Editing a minibinder against a DUF6916 domain-containing protein

The target is a DUF6916 domain-containing protein from a Pseudomonadota bacterium.

Target sequence: MIDQLQKNSFEPHLHTIFTIHPEGVEEPVEVTLVEVVGSESKAMTQFSALFKAAAGVFLPQGTYRIGHKQMGKHDLFLVPVVDTEGGADPLYQAAFSRLNNTNDKK

Starting binder sequence: MSKKELEEIEKEVQELAEKFAKGDYSEKDIEDFEKLLKKLLPYVKGYDDKTLEQIAESLKKDPRALIQYAALLFRLIKKLKSQ

Predicted complex (target, then binder):
Amino acid sequence: MIDQLQKNSFEPHLHTIFTIHPEGVEEPVEVTLVEVVGSESKAMTQFSALFKAAAGVFLPQGTYRIGHKQMGKHDLFLVPVVDTEGGADPLYQAAFSRLNNTNDKK
Amino acid sequence: MSKKELEEIEKEVQELAEKFAKGDYSEKDIEDFEKLLKKLLPYVKGYDDKTLEQIAESLKKDPRALIQYAALLFRLIKKLKSQ
């Protein structure tokens, strides 16, 4: 079983601080959860969590251990993304998608 | 960008995102996705060509990036439709 983080796992913690623990870096990186957004279609459910870091932070794409006071520790695949509002602070996204309940199985 | 164009792009993104979620996609699907990125990313304030190159390189190295950048495109389309 993959223990599934859901959109509502993150929503209560909007605007709170998470810690990212990159390998080879002794100090954790603090990021703030700034957005949780989802979309659904007939075929697919997806959501993403968006984390803002301080200027000058650079995290290459990869899987990171992320901690939060209430959520505990989770391994999340993060990618750097552009701020669609044009802000300069670095943003990192964890996106989750699943196929909806299809009956096209054999 | 017109509303009609956004709706057409949204349909294309949706079709590719479903292929990516199934794990059933080809190199051509990745190339088609990169073309959609090129159409949409210039509408992000502060965009530069380096960002597109980094995203394209990411897509080649790790298929998990496909799902992530599909989510980015959905967010961009939603924003553009609300303007």

All structures and effects on binding described here are computed estimates, not measurements.

The first design makes the edit p.Leu72Tyr in the binder's fourth helix, where leucine rests against target Val81. Following this edit, the binder is predicted to bind more tightly, and it becomes the baseline. Tyrosine keeps the old contact, reaches target Val82 and Thr84, and hydrogen-bonds to the Val82 backbone. A ring with a polar tip probably suits this loop, which offers both greasy side chains and free backbone groups. Binder Arg75 also gains a salt bridge to target Glu35.

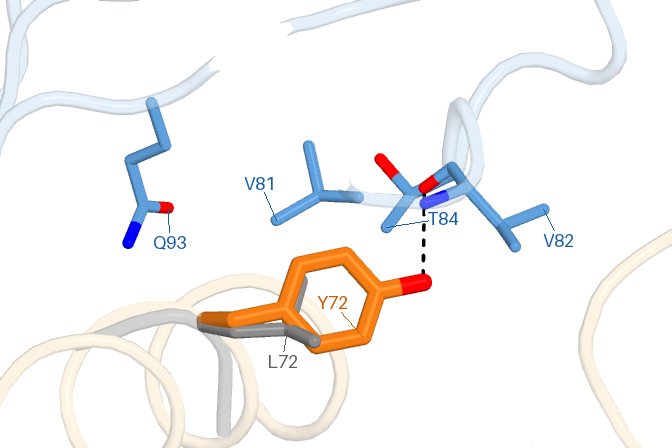
The edit p.Leu72Tyr, with the old side chain gray, the new one orange, and target Val81, Val82, Thr84 and Gln93 blue. In every panel, a dashed line is a polar contact in that particular model; the text goes by what most predictions agree on, which may be fewer bonds.

The next design combines p.Ala21Arg, p.Lys22His, p.Arg75Ile and p.Leu76Phe. Binder Ala21 and Lys22 lie against target Leu99, and Leu76 against target Thr84, while Arg75 engages target Glu35, Val37, Leu50 and Gln93. The predicted binding outlook is strongly negative, so the baseline stands. The binder cannot be placed reliably on the target. Losing arginine's varied interactions may matter, but no edit can be singled out.

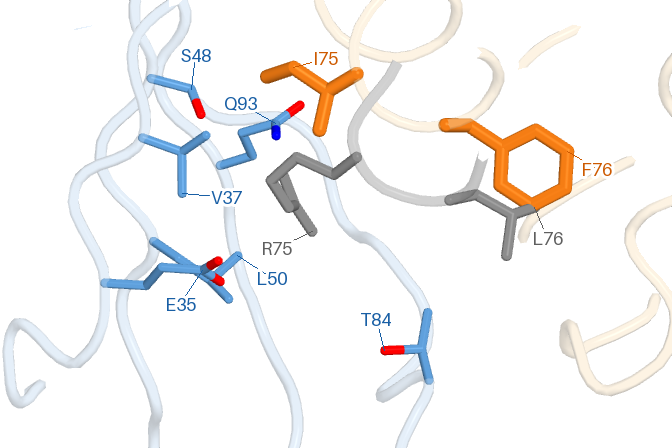
The edits p.Arg75Ile and p.Leu76Phe near target Glu35, Val37, Leu50, Thr84 and Gln93.

The edit p.Arg64Gly removes a fourth-helix side chain that hydrogen-bonds to target Thr63 and leans on target Phe77. Computed binding is weaker. Glycine only grazes Phe77 and loses the hydrogen bond, and its flexibility may also loosen the helix.

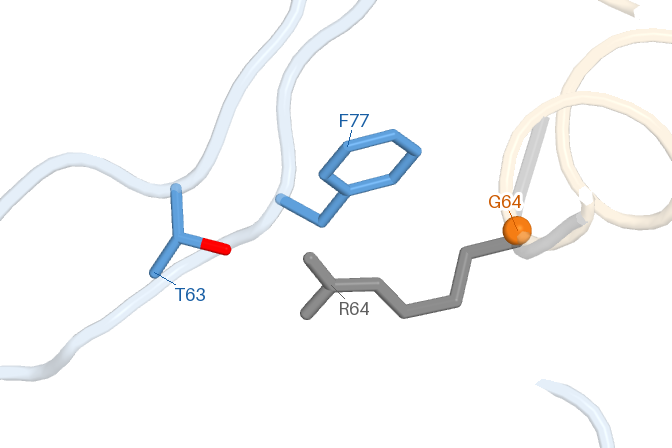
The edit p.Arg64Gly beside target Thr63 and Phe77.

At the same position, p.Arg64Phe offers target Thr63 and Phe77 an aromatic ring in place of arginine. With this edit, the binder is expected to bind less avidly. The ring does meet Phe77, but cannot bond to Thr63, which suggests that packing alone is insufficient here.

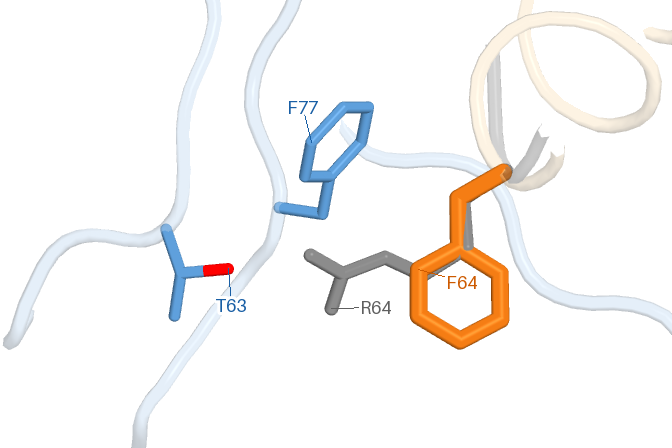
The edit p.Arg64Phe beside target Thr63 and Phe77.

With p.Arg64Trp, a larger ring replaces the arginine touching target Thr63 and Phe77. The prediction is a much worse binder. No dependable bound arrangement emerges, so contacts cannot explain the result, though the rigid indole may be hard to accommodate.

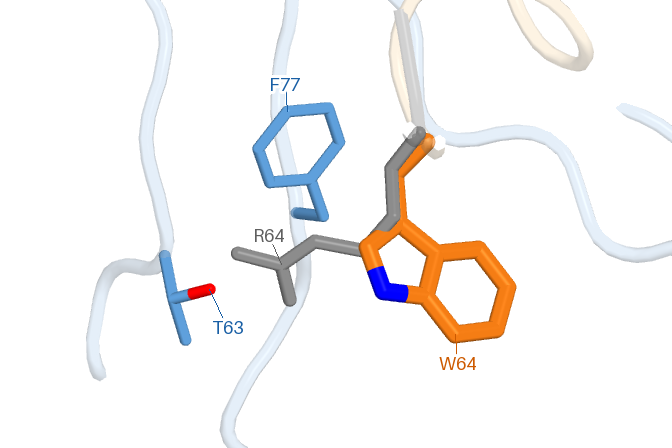
The edit p.Arg64Trp beside target Thr63 and Phe77.

In the third helix, p.Ser58Glu replaces a serine that hydrogen-bonds to target Gln61 through both backbone and side chain. Following this edit, the binder is predicted to hold less tightly. Glutamate keeps the backbone bond and lies against Gln61, but the side-chain bond is gone. It may also be costly to bring a charge here without a partner.

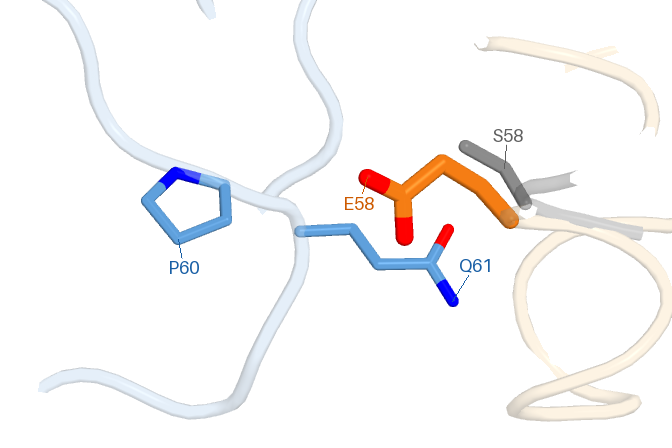
The edit p.Ser58Glu with target Pro60 and Gln61.

The edit p.Arg64Ile puts a branched hydrocarbon where arginine meets target Thr63 and Phe77. The computed outlook for binding is negative. Like phenylalanine, isoleucine retains the Phe77 contact without the Thr63 bond, again pointing to a role for arginine's polar end.

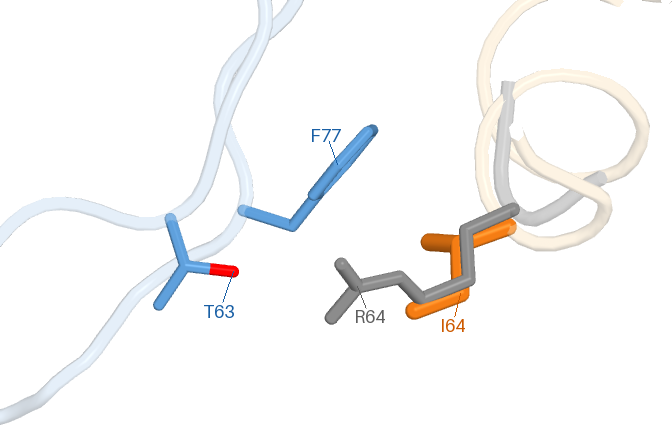
The edit p.Arg64Ile beside target Thr63 and Phe77.

Midway along the fourth helix, p.Ala71Gly removes a methyl group that only brushes target Gln46, Gln93 and Ala95. The computation gives weaker binding. Glycine retains just a faint contact with Gln46, and probably leaves a gap, makes the helix less stable, or both.

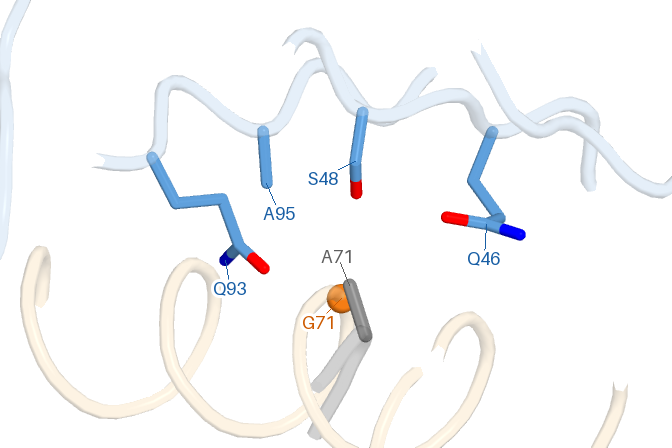
The edit p.Ala71Gly facing target Gln46, Ser48, Gln93 and Ala95.

Another design pairs p.Tyr69Glu with p.Arg75Met on that helix. Tyrosine covers target Val79 and bonds to the backbone of target Pro80, while arginine spans target Glu35, Val37, Leu50 and Gln93. With these edits, the binder is expected to bind far less avidly. Its position on the target becomes uncertain. Each edit replaces a residue that supplies both packing and polar bonding, so either could be responsible.

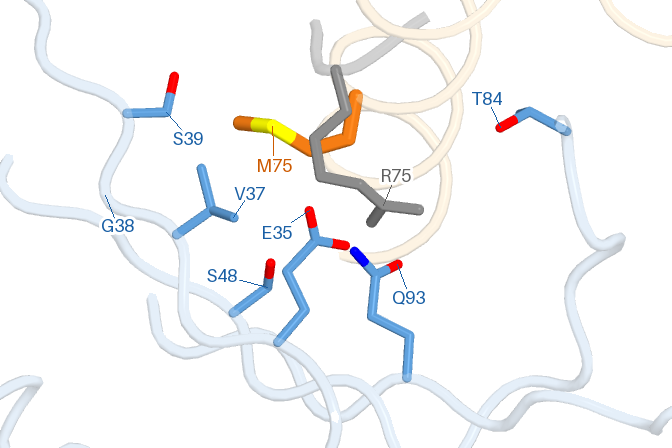
The edit p.Arg75Met near target Glu35, Val37, Ser48, Thr84 and Gln93.

The edit p.Ile67Gln changes a fourth-helix residue in light contact with target Ser97. For predicted binding this is probably a neutral change, and the baseline keeps isoleucine. Glutamine touches Ser97 just as lightly, so polarity seems to matter little here.

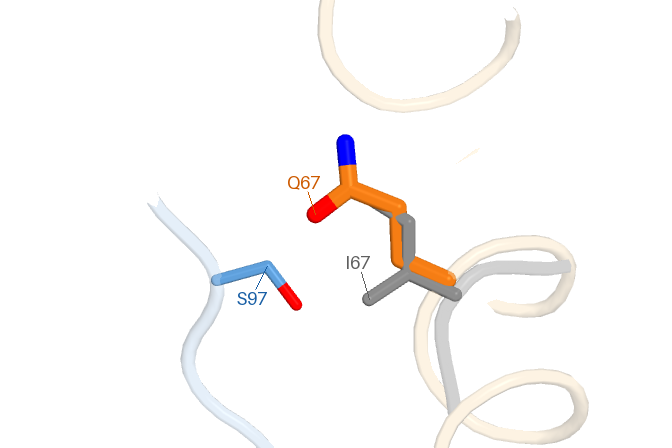
The edit p.Ile67Gln next to target Ser97.

Next come p.Glu18Asp in the first helix and p.Val44Tyr in a loop, where the old residues rest on target Ala43 and Val82, respectively. Following these edits, modelled binding is less tight. The shorter aspartate scarcely reaches Ala43, and tyrosine settles on target Thr84, while binder Tyr72 loses its packing there and binder Lys79 its bond to that residue's backbone. Competition for Thr84 may outweigh new contacts with target Phe58, Gln61 and Val82, although neither edit is tested alone.

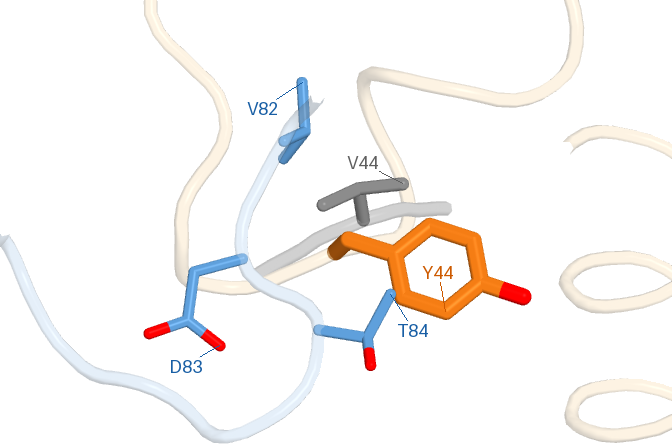
The edit p.Val44Tyr with target Val82, Asp83 and Thr84.

The edit p.Ser58Tyr returns to the serine that hydrogen-bonds to target Gln61. The predicted binding outlook is strongly positive, and this design becomes the baseline. Tyrosine keeps the backbone bond and spreads across target Pro60, Gln61 and Pro80. Aromatic rings pack well against proline, which may explain why tyrosine can afford to lose serine's side-chain bond when glutamate cannot. Elsewhere, binder Glu18 gains contact with target Met44, while the salt bridge to target Glu35 and the bond to the target Thr84 backbone disappear.

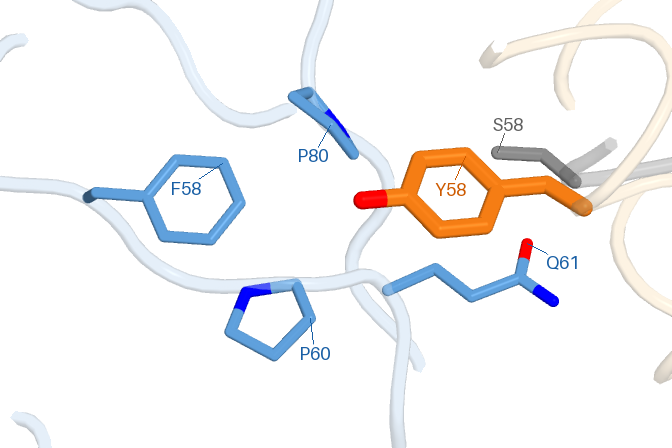
The edit p.Ser58Tyr among target Phe58, Pro60, Gln61 and Pro80.

The pair p.Lys22Tyr and p.Tyr69Thr alters the lysine on target Leu99 and the tyrosine on target Val79 and Pro80. Computed binding is much weaker. There is no trustworthy pose to inspect. Both designs that replace Tyr69 fare badly, hinting that it matters, but each carries a second edit.

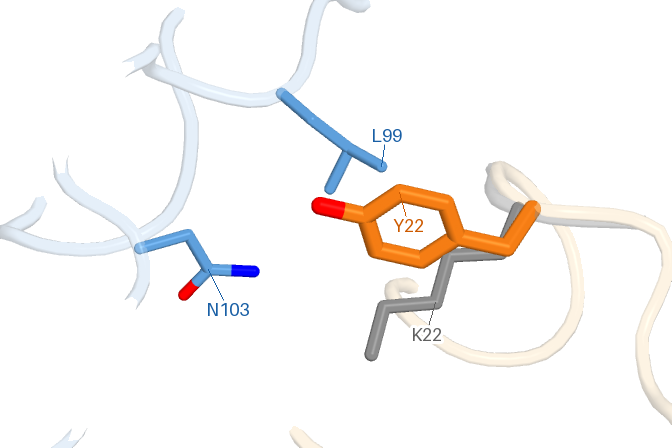
The edit p.Lys22Tyr, laid onto the earlier design's pose, with target Leu99 and Asn103.

The edits p.Glu18Val and p.Lys61Ala remove two charges, a glutamate lying on target Ala43 and Met44 and a third-helix lysine that skims target Gln61. With both, the binder is expected to bind more avidly, and they enter the baseline. Valine only brushes target Ala43, Met44 and Leu99, and alanine still just skims Gln61, so contacts explain little. Taking a charge away from a nonpolar patch is one possible benefit.

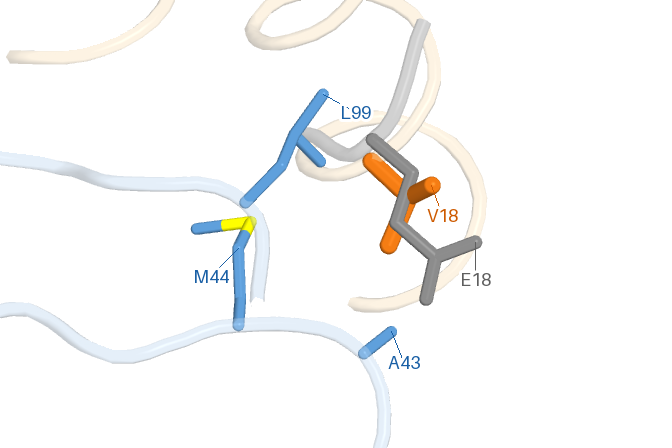
The edit p.Glu18Val near target Ala43, Met44 and Leu99.

A broader design makes p.Ala17Met, p.Phe74Leu, p.Arg75Lys and p.Lys79Met. Alanine and phenylalanine lightly touch target Met44 and Gln46, respectively. Arginine lies on target Val37 and Leu50, and lysine meets target Thr84 and forms a salt bridge with target Glu85. Predicted binding is about the same, and the edits are not kept. Binder Met17 now packs against target Met44 and Gln46, Lys75 trades its old contacts for a salt bridge to target Glu35, and Lys45 reaches target Gly86. Binder Leu74 loses touch, however, and Met79 keeps only Thr84, so gains and losses may cancel.

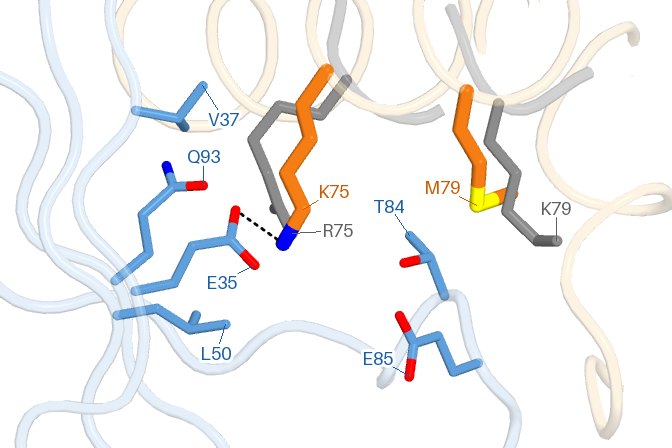
The edits p.Arg75Lys and p.Lys79Met with target Glu35, Val37, Leu50, Thr84 and Glu85.

The next set is p.Gln14Glu, p.Val18Ile, p.Ile55Leu and p.Ala71Ile. The old contacts are all faint: glutamine with target Ser41 and Met44, valine with target Ala43, Met44 and Leu99, and alanine with target Gln46, Ser48, Gln93 and Ala95. Binder Ile55 has no lasting contact. Following these edits, the binder is predicted to bind more tightly, and all four join the baseline.

Binder Glu14 now hydrogen-bonds to target Ser41, Ile18 presses on target Ala43 and Leu99, and Ile71 on target Gln46 and Ala95, while Leu55 stays clear. The binder's loop also engages target Val82 through Tyr47 and target Thr84 through Val44, although binder Gln68 loses its bond to the target Phe77 backbone and its contact with target Ala94. Larger side chains plausibly fill loose spaces, but the credit belongs to the set.

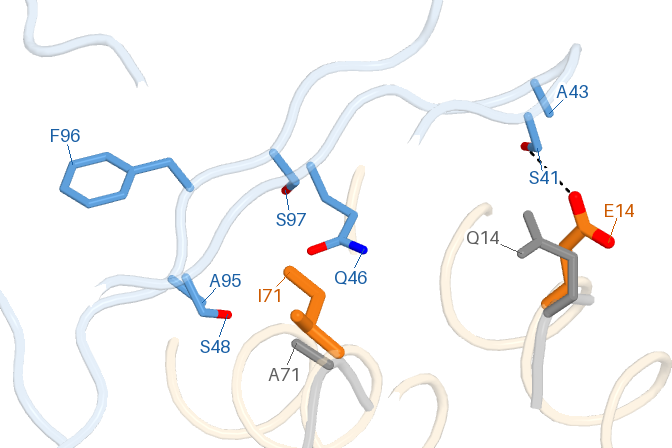
The edits p.Ala71Ile and p.Gln14Glu with target Ser41, Ala43, Gln46, Ser48 and Ala95.

The edits p.Tyr58Met and p.Ala65Val change the tyrosine across target Pro60, Gln61 and Pro80 and a fourth-helix alanine that grazes target Gln61 and Phe77. The computed binding outlook is strongly negative. Methionine misses Pro60, while valine packs against target Gln61, Phe77 and Val79. The binder's loop also loses its newly gained contacts. The missing ring may be the cause, or valine may wedge the surfaces apart.

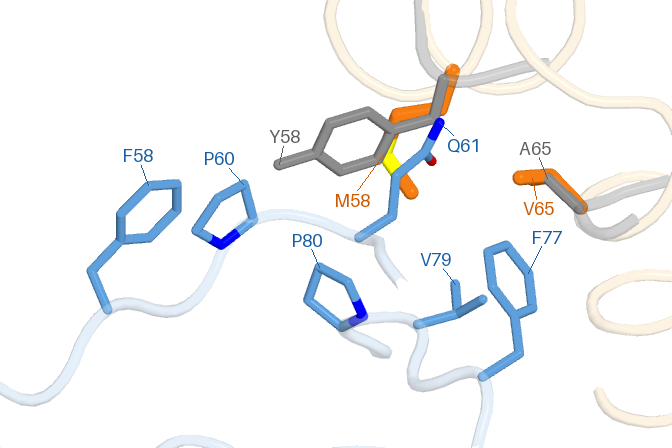
The edits p.Tyr58Met and p.Ala65Val among target Pro60, Gln61, Phe77, Val79 and Pro80.

Another design combines p.Val44Thr, p.Glu53Asp, p.Arg64Gln and p.Ala65Gly. Valine sits on target Val82 and Thr84, glutamate has no persistent partner, arginine meets target Thr63 and Phe77, and alanine skims target Gln61 and Phe77. The computed result is much weaker binding. Threonine exchanges Thr84 for target Asp83, glutamine loses the Thr63 bond, and contacts at the other two sites are unchanged. Binder Tyr47 lets go of target Val82, and Arg75 of target Ser48. New salt bridges from binder Arg75 and Lys79 to target Glu35 apparently fail to compensate.

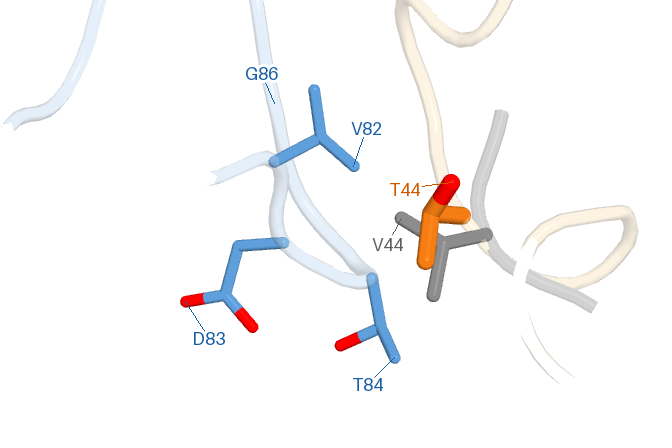
The edit p.Val44Thr with target Val82, Asp83, Thr84 and Gly86.

The pair p.Ile18Glu and p.Arg64Gln replaces the isoleucine on target Ala43 and Leu99 and the arginine on target Thr63 and Phe77. With these edits, the binder is expected to bind far less avidly. The Leu99 contact and the Thr63 bond vanish, as does the bond from binder Glu14 to target Ser41. Both edits may contribute, since one returns a charge to a nonpolar patch and the other shortens a polar side chain.

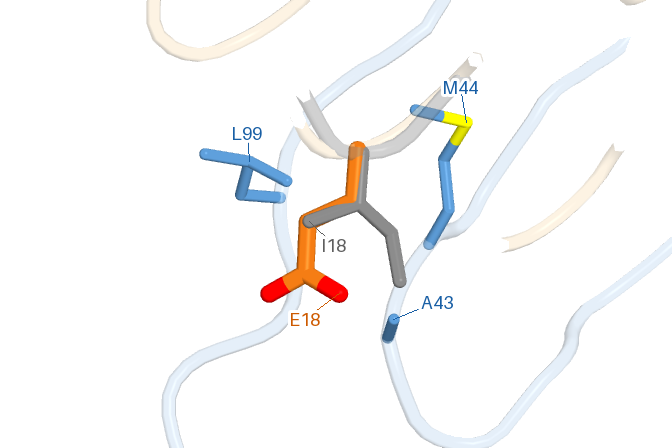
The edit p.Ile18Glu near target Ala43, Met44 and Leu99.

The best design carries p.Gln14Glu, p.Glu18Ile, p.Ile55Leu, p.Ser58Tyr, p.Lys61Ala, p.Ala71Ile and p.Leu72Tyr. It is predicted to bind far better than the starting binder, with a confidently modelled interface.

Final binder sequence: MSKKELEEIEKEVEELAIKFAKGDYSEKDIEDFEKLLKKLLPYVKGYDDKTLEQLAEYLKADPRALIQYAIYLFRLIKKLKSQ

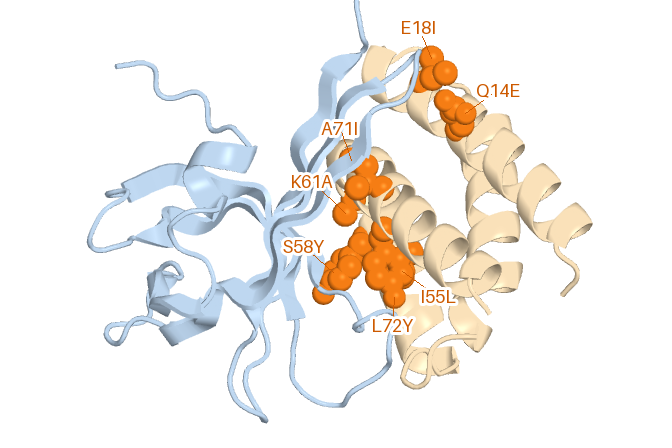
The final complex, with the target pale blue, the binder pale orange, and side chains that differ from the start as orange spheres.

The predictions favor tyrosines against this target's loops. The clearest cases are binder Tyr58, across target Pro60, Gln61 and Pro80, and binder Tyr72, which combines packing with a bond to the target Val82 backbone. Binder Tyr47 and Tyr69 make similar backbone bonds, though neither is tested alone. At binder position 64, arginine outperforms every replacement tried singly, apparently because it reaches target Thr63 while covering Phe77.

On the evidence of combined edits, the predictions also favor branched nonpolar residues at binder position 18, facing target Ala43 and Leu99, and at 71, facing target Gln46 and Ala95, with glutamate at 14 to bond to target Ser41. Binder Gln68, never edited, and Arg75 supply packing and hydrogen bonds across the target's strands. Lysine at 75 is tolerated in one combination, and position 67 accepts glutamine.

In the binder, the predictions argue against glycine at 64 or 71, hydrophobic replacements at 64, and glutamate at 58. Less certainly, they disfavor an acidic residue at 18, a nonpolar one at 75, and the loss of Tyr69. Salt bridges to target Glu35 appear to count for less than close packing joined to well-placed hydrogen bonds.